The binder covered one face of a β-sheet, together with its bordering loops, on a DUF3168 domain-containing protein from Viridibacillus. All structures and effects on binding described here were computed, and none was measured in the laboratory.

Target sequence: MAYELPFLDLQIAIIKKLKSDPALMAKAKGVFDAVQKNQAFPYITVGEPFSMPFDTKHSTGEELNLTIHVWSQYNGKREAYELLSMCQSQLMHRGYDVTGFKIESIVRKGTQVFDDVDASTKHGVLNMKYTITNK

Starting sequence of the 82-residue minibinder: DDDDRRREEKRRQLRRRLERLREAINGSDFTPRGRRQALTFFYEVYFFFQDNEDEDFDDDEDTDMVEELMRRLFRIIRRNRS

Folding the sequences together gives this model.
Amino acid sequence: MAYELPFLDLQIAIIKKLKSDPALMAKAKGVFDAVQKNQAFPYITVGEPFSMPFDTKHSTGEELNLTIHVWSQYNGKREAYELLSMCQSQLMHRGYDVTGFKIESIVRKGTQVFDDVDASTKHGVLNMKYTITNK
Amino acid sequence: DDDDRRREEKRRQLRRRLERLREAINGSDFTPRGRRQALTFFYEVYFFFQDNEDEDFDDDEDTDMVEELMRRLFRIIRRNRS
């Protein structure tokens, strides 16, 4: 049986899960898989996952590191922190699927908000770790 | 004591290397979108190492992992230079 890599499927599932929160979508102008050219602030991007392999007792699995990014032009860091907190809460809440895979664990690793070199922009980062096995 | 000093020195060296790379990404050679794309991947690498500061990696394993992630990051940087 061929080993399947869950990178794209996880990214899709995360975007769908975030978009399903009406409170988040009332504040964010969009959730995307890449930095956008003409998107109104604030917006959210889901970073590319990367992995180191691990085995489980049941099937081949992956530990996937992934970041959620908030891009904000609020004067101060509060908007970015608020959006990251909402993303964290939504993603830690169970009840979402990754097609063809089982989510074994979800761990929130940390958040930071940076001033961007574009002085009007704040860049928030939420770090997440997923453990995922093939179904 | 010597193990603690060695580990701390490795962490300092890695942090300085990552900070220099962040400065390079924020330099004048990028479009705003390209820079933000590179920063997205940079922070995935950055937080991976921050999360694993307490892990007991040997030097060879740490070096291989850093080199792989840096090679991928350099590729992204080159794609996005103006």
């Amino acid at each position: 049986m061929a080993y399947e890599l869950p990178f794209l499927d996880l990214q899709i599932a995360i975007i769908k899960k975030l978009k399903s929160d009406p409170a988040l979508m009332a504040k964010a102008k969009g959730v995307f898989d890449a930095v956008q050219k003409n998107q109104a602030f604030p917006y959210i991007t889901v970073g590319e996952p990367f992995s180191m392999p691990f085995d489980t007792k049941h099937s081949t699995g992956e530990e996937l590191n992934l970041t959620i990014h908030v891009w904000s032009q609020y004067n101060g860091k509060r908007e970015a922190y608020e959006l990251l907190s909402m993303c964290q809460s939504q993603l830690m809440h169970r009840g979402y699927d990754v097609t063809g895979f089982k989510i074994e664990s979800i761990v929130r690793k940390g958040t930071q908000v940076f001033d961007d070199v574009d002085a009007s922009t704040k860049h928030g980062v939420l770090n997440m770790k997923y453990t995922i096995t093939n179904k | 004591d010597d193990d603690d000093r060695r580990r701390e020195e490795k962490r300092r060296q890695l942090r300085r290397r990552l900070e220099r790379l962040r400065e390079a990404i924020n330099g004048s050679d990028f479009t705003p979108r390209g820079r933000r794309q590179a920063l997205t991947f940079f922070y995935e690498v950055y937080f991976f190492f921050q999360d694993n500061e307490d892990e007991d990696f040997d030097d060879d394993e740490d070096t291989d992992m850093v080199e792989e992630l840096m090679r991928r990051l350099f590729r992204i940087i080159r794609r996005n230079r103006s």

The binder's second helix made most of the contacts. Its Arg33 and Arg36 met the target loop around Val35, Tyr43 and Phe47 lay against target Phe114 and Val125, and Phe48 covered target Phe50 and Met52. From the third helix, Arg72 formed a salt bridge with target Glu48.

The mutant T40K/V45I/F48L had much lower predicted affinity than the starting design. Lys40 reached beyond target His69 to Val35 and Trp71, Leu48 lost target Asn65, and Ile45 found no stable partner. Hydrogen bonds to the target backbone also disappeared, possibly because the long lysine crowded the sheet.

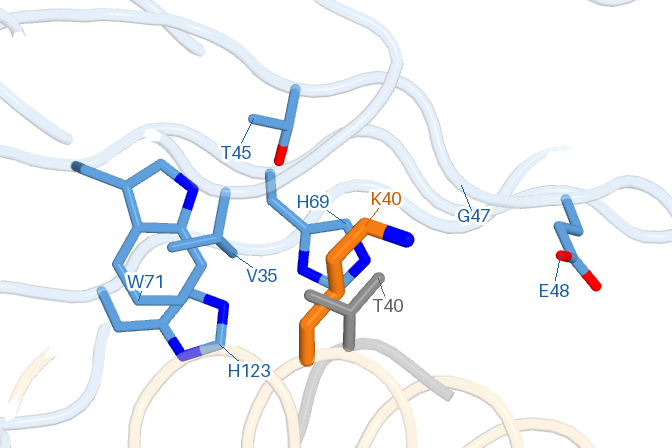
T40K near target Val35, His69 and Trp71, with the old side chain gray, the new one orange and target residues blue. In every panel, a dashed line is a polar contact in that particular model; a bond that most other predictions lack is treated as absent in the text.

With T40A/F47L, predicted binding improved, and this mutant became the current lead. Ala40 rested on target Trp71 instead of His69, while Leu47 kept target Val125 and Asn127 but released Gln112 and Phe114. The smaller side chains may have let the binder settle differently, since it shifted to pair Arg22 with target Asp116 and Leu39 with target Val117.

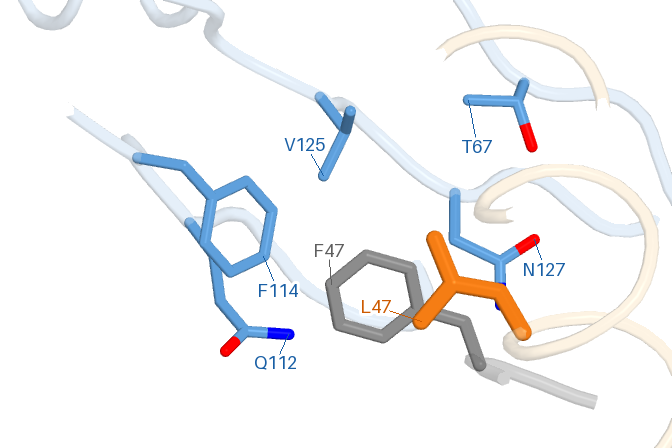
F47L among target Gln112, Phe114, Val125 and Asn127.

F57Y/L69F weakened predicted binding relative to the current lead. Binder residue 57 moved from target Met52 to Phe54, and Phe69 pressed on target Phe50 and Met52, where leucine had made little contact. The binder also shifted and lost the hydrogen bond from Asp51 to target Asn65, which may have outweighed the added packing.

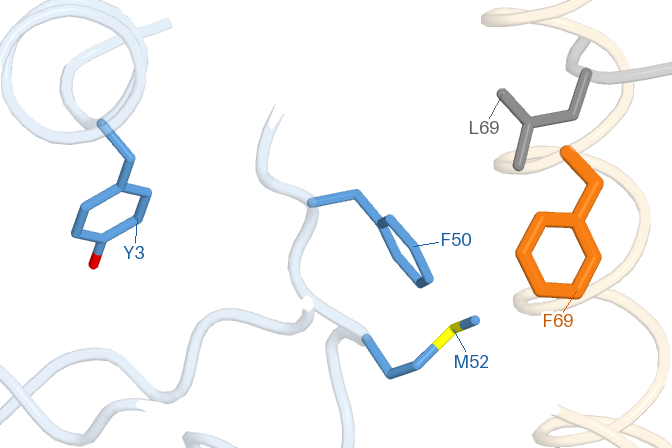
L69F beside target Tyr3, Phe50 and Met52.

Predicted affinity was much lower for A40K/V45E/M65I, which could not be placed reliably on the target. Ala40 had touched target Trp71, Val45 target Phe50, and Met65 the region around target Met52. Introducing charges against two aromatic rings was a plausible cause, because burying a charge costs it favorable interactions with water.

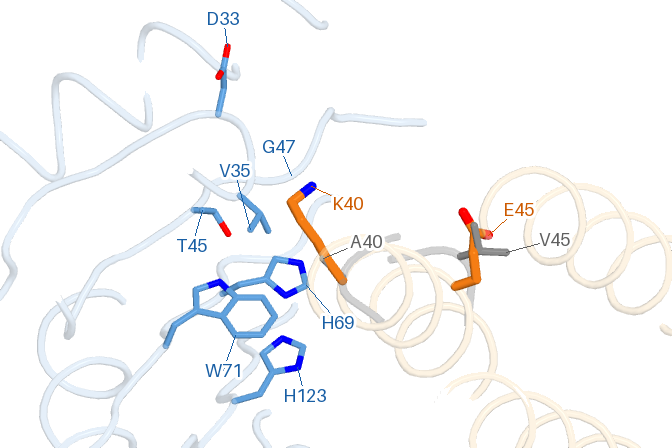
A40K and V45E with target Val35, His69 and Trp71.

The mutations R33A/V45F/D60N reduced predicted binding. Ala33 retained target Lys37 but no longer reached Gln36. Phe45 stayed on target Phe50 while binder Phe41 lost it, suggesting competition between the bulky rings. Binder residue 60 remained outside the interface.

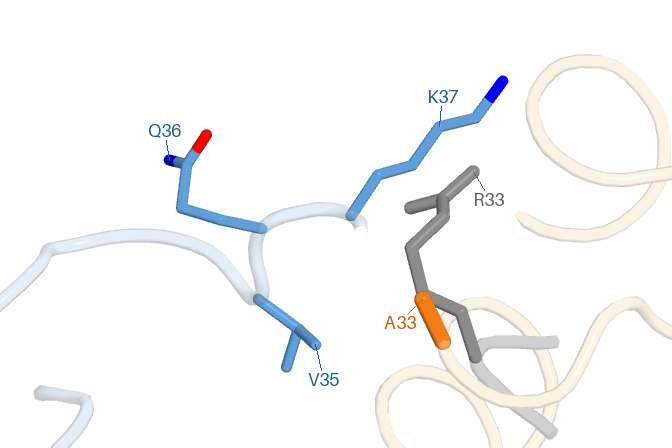
R33A beside target Val35, Gln36 and Lys37.

For R33Q/F41Y/R72Y, predicted binding was weaker. Gln33 gained a hydrogen bond to the backbone of target Val35, but Tyr41 left target Phe50, Tyr72 could not replace the salt bridge to target Glu48, and the binder shifted. Either lost contact could have contributed.

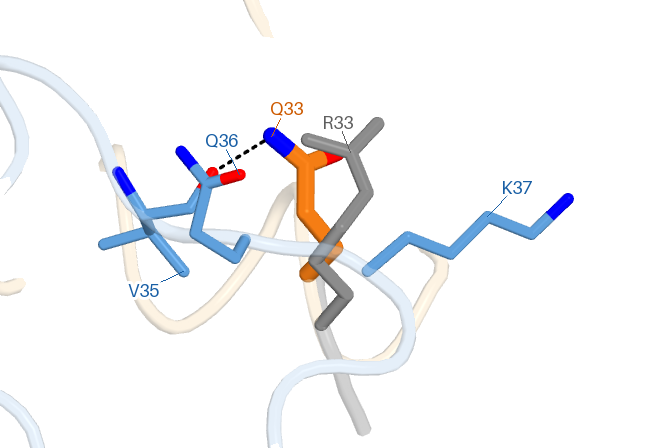
R33Q against target Val35, Gln36 and Lys37.

R36S/Q37M lowered predicted affinity. Arg36 had spanned target Val35, Trp71 and Val117 and bonded to the backbone of target Gln36. In the repositioned binder, Ser36 met target Val117 and His123, and Met37 covered target His69 and Trp71. These contacts apparently did not make up for the reach of the arginine.

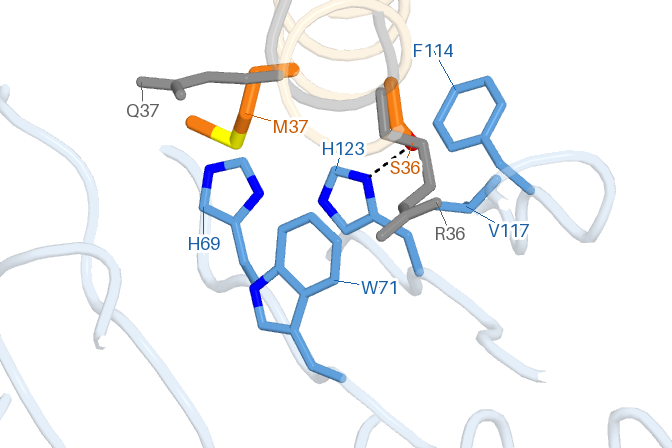
R36S and Q37M near target His69, Trp71 and His123, with the old binder superimposed on the new pose.

Predicted binding was essentially unchanged by D51V/D62F. Val51 still touched target Lys109 but gave up salt bridges to target Lys109 and Lys129 and a hydrogen bond to target Asn65. Binder residue 62 left target Met52 and Phe54. New packing elsewhere, including binder Tyr46 on target Phe114, may have compensated.

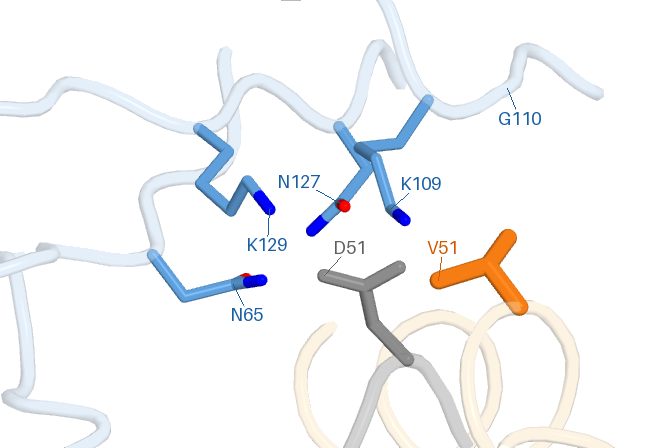
D51V among target Asn65, Lys109 and Lys129.

Q37S/F57G/D62F gave higher predicted affinity and was carried forward as the current lead. Ser37, like the glutamine, only grazed target Val35. Gly57 vacated target Met52, which Phe62 now contacted in place of aspartate, plausibly a better match for a nonpolar side chain. Binder Glu55 also moved away from the like charge of target Asp55 and paired with target Lys129, perhaps helped by a more flexible loop. No mutation could be credited alone.

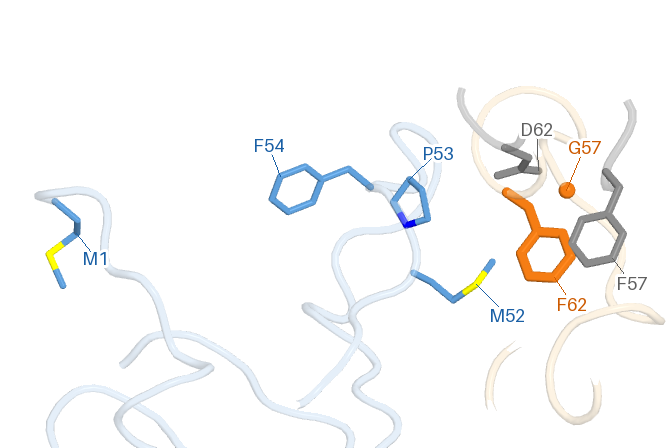
D62F and F57G near target Met52, Pro53 and Phe54.

Against this lead, S28A/L39K/D51S showed much weaker predicted binding. Lys39 exchanged leucine's packing on target Val117 for a salt bridge to target Asp116 and a hydrogen bond to target His123, while binder Arg22 lost its own bridge to that aspartate. Ser51 kept only target Asn127, and Ala28 made no lasting contact. The new polar bonds seemed a poor substitute for those displaced.

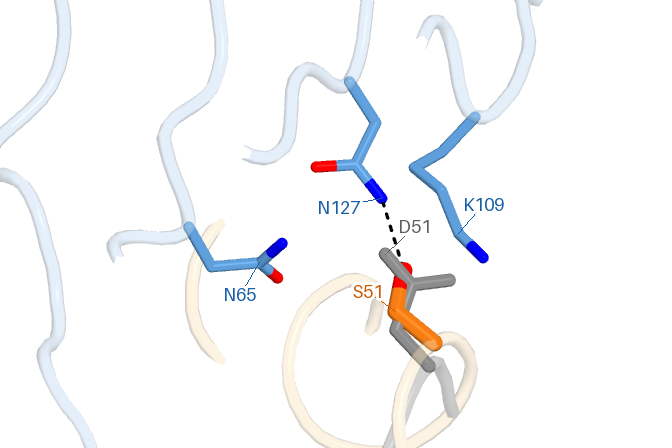
D51S with target Asn65, Lys109 and Asn127.

L39K/N52S/M65Q greatly reduced predicted binding. Lys39 again abandoned target Val117 for Asp116, and Ser52 lost the asparagine's hydrogen bonds to target Asn65 and Lys129. Gln65 bonded to the backbone of target Ser51 but no longer covered target Phe50, so nonpolar contact was lost at two separate sites.

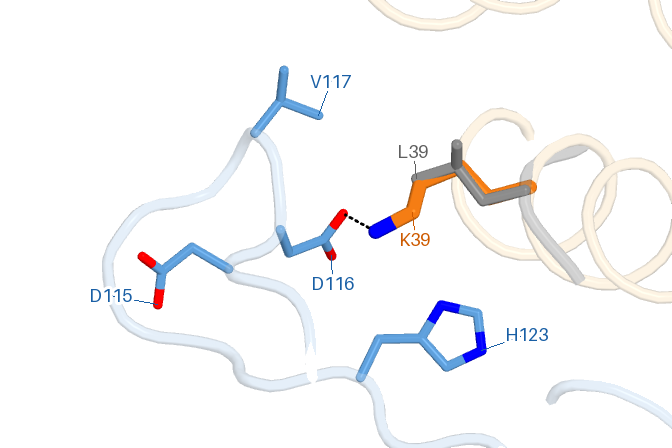
L39K beside target Asp116, Val117 and His123.

The double mutant L39K/N52S also had much lower predicted affinity, and no dependable bound arrangement emerged. Keeping binder Met65 therefore did not rescue the pair, although the effects of the lysine and the serine remained unseparated.

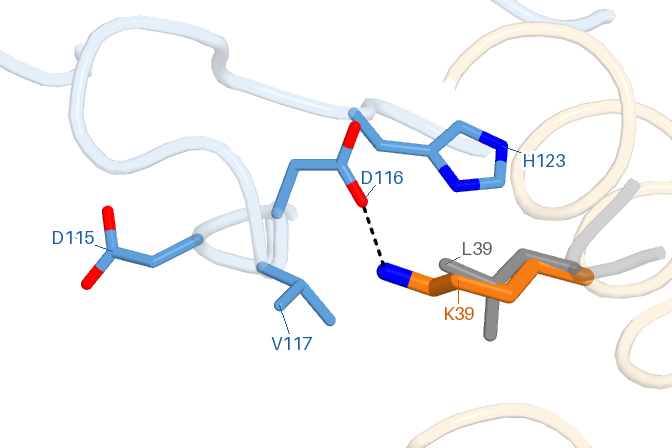
L39K with target Asp115, Asp116, Val117 and His123.

E23R/D51S left predicted binding about the same. Binder residue 23 stayed clear of the target, and Ser51 bonded to target Asn65 while releasing Asn127 and Lys109. Binder Asn52 lost its contacts too. This tolerance suggested that Lys39, more than Ser51, had been the liability in S28A/L39K/D51S.

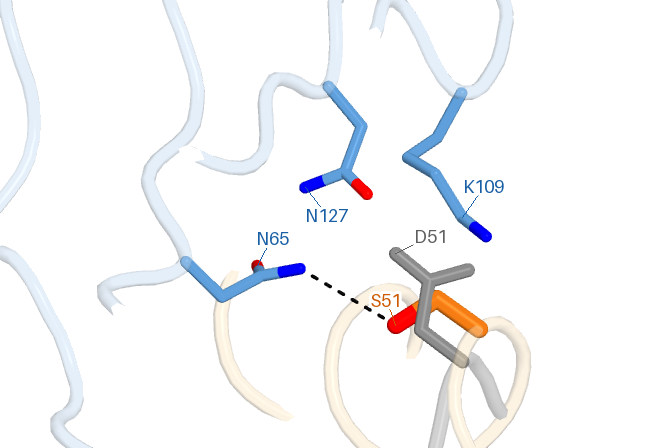
D51S near target Asn65, Lys109 and Asn127.

With F41L/D51S/N52S, predicted binding was much weaker. Leu41 lost target Phe50, as did binder Glu44 and Val45, and neither serine preserved the hydrogen bonds around target Asn65. Because much of that polar network had just proved dispensable, uncovering the target's aromatic ring was a likely contributor.

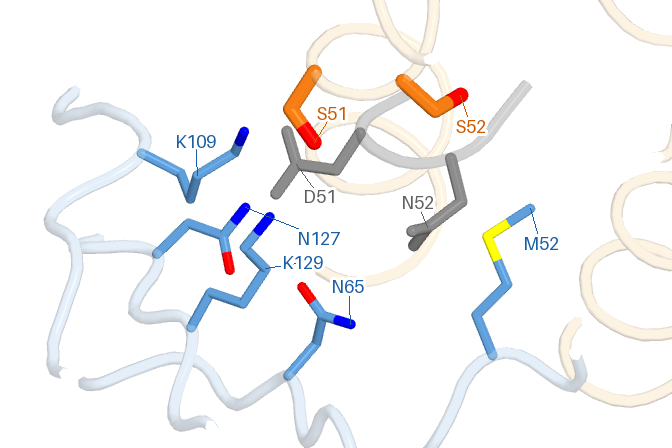
D51S and N52S among target Met52, Asn65, Lys109 and Lys129.

Predicted affinity for R33Y/S37L/E55K was similar to that of the current lead. Tyr33 kept the arginine's loop contacts and added a hydrogen bond to the backbone of target Val35, whereas Leu37 had no steady partner. Lys55 traded the salt bridge with target Lys129 for one with target Glu63, though it stayed near the now repulsive lysine. Gains and losses appeared to cancel.

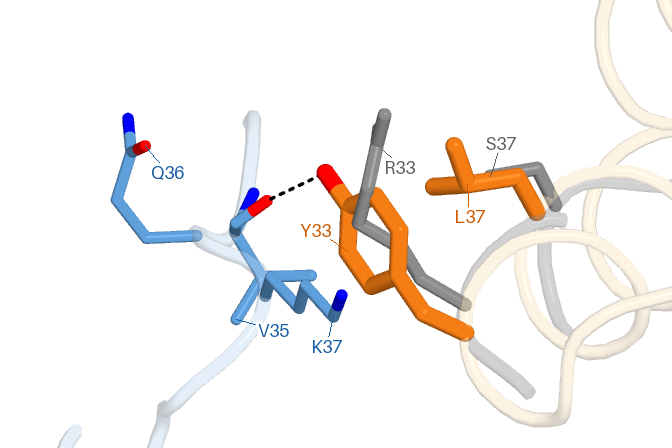
R33Y and S37L beside target Val35, Gln36 and Lys37.

D1S/D56A made no appreciable difference to predicted binding. Neither aspartate had engaged the target, and of their replacements only Ala56 brushed target Met52, consistent with both positions being peripheral.

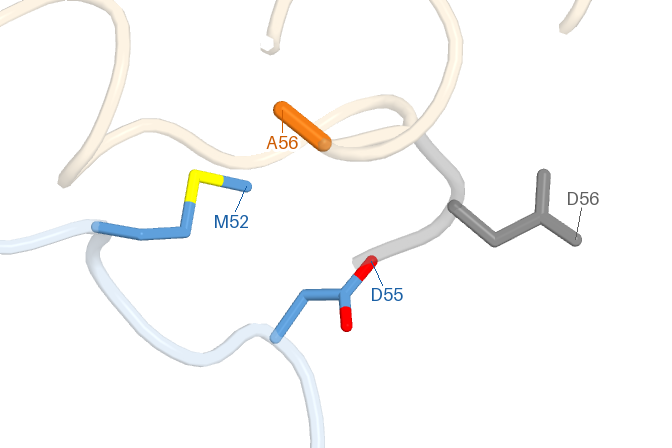
D56A near target Met52 and Asp55, with the old binder superimposed on the new pose.

For E44P/L47Y/L69F, predicted affinity was much lower. Pro44 lost the glutamate's hydrogen bond to target His69, Tyr47 added contacts with target Thr67 and Gln112, and Phe69 remained on target Phe50. The binder shifted, and its Arg22 parted from target Asp116. Proline, which cannot donate a backbone hydrogen bond, may have distorted the central helix.

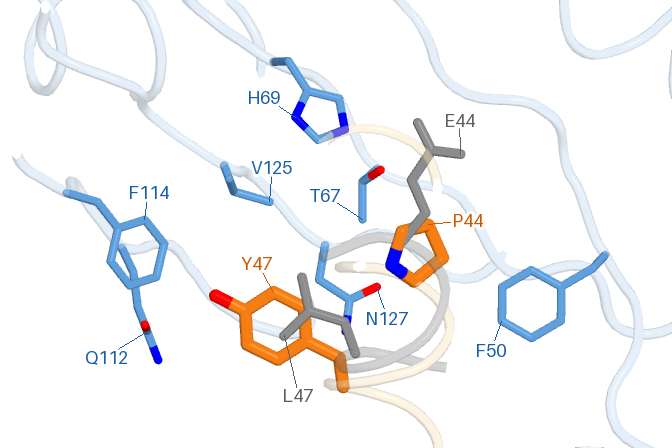
L47Y and E44P among target Phe50, Thr67, His69 and Gln112.

R33K/L47E sharply reduced predicted binding and left the binder's placement uncertain. Lys33 conserved the charge of the arginine that had lain on target Gln36 and Lys37. Glu47 seemed the likelier cause, as it put a carboxylate where leucine had covered target Val125 and Asn127.

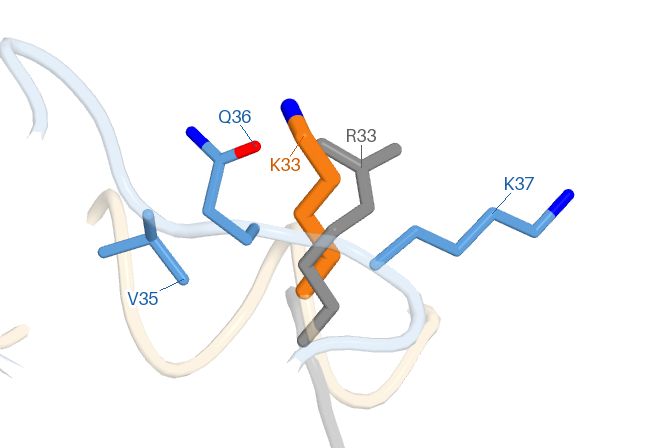
R33K with target Val35, Gln36 and Lys37.

The best design overall combined T40A and F47L with Q37S, F57G and D62F. Its interface was modelled with confidence, and its predicted binding was much stronger than that of the starting design.

Final sequence: DDDDRRREEKRRQLRRRLERLREAINGSDFTPRGRRSALAFFYEVYLFFQDNEDEDGDDDEFTDMVEELMRRLFRIIRRNRS

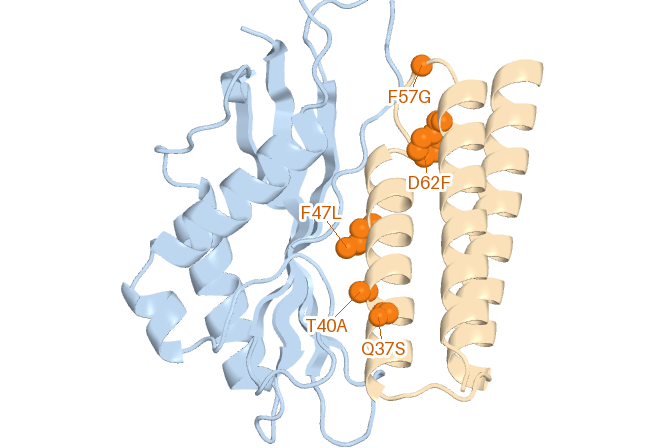
The final complex, with the target pale blue, the binder pale orange and side chains that differ from the start as orange spheres.

Taken together, the predictions favored a second helix lying closely along the target's sheet, although mutations always came in groups and the preferences at individual positions were inferred. That helix did best with a small Ala40 against target Trp71, leucines at 39 and 47 against target Val117 and Val125, and a long Arg36 spanning the target's loops. Binder Phe41, Val45, Phe48, Phe62, Met65 and Leu69 supplied nonpolar cover for target Phe50 and Met52. Polar support came from Glu44 at target His69, and from Arg22, Glu55 and Arg72 opposite target Asp116, Lys129 and Glu48, respectively. Binder Asp51 and Asn52 bonded to target Asn65, with position 51 tolerating substitution. The predictions disfavored mutants that placed charge at binder positions 39, 40, 45 or 47, shortened Arg36 or Asn52, replaced Phe41, enlarged Leu69, or introduced proline into the second helix.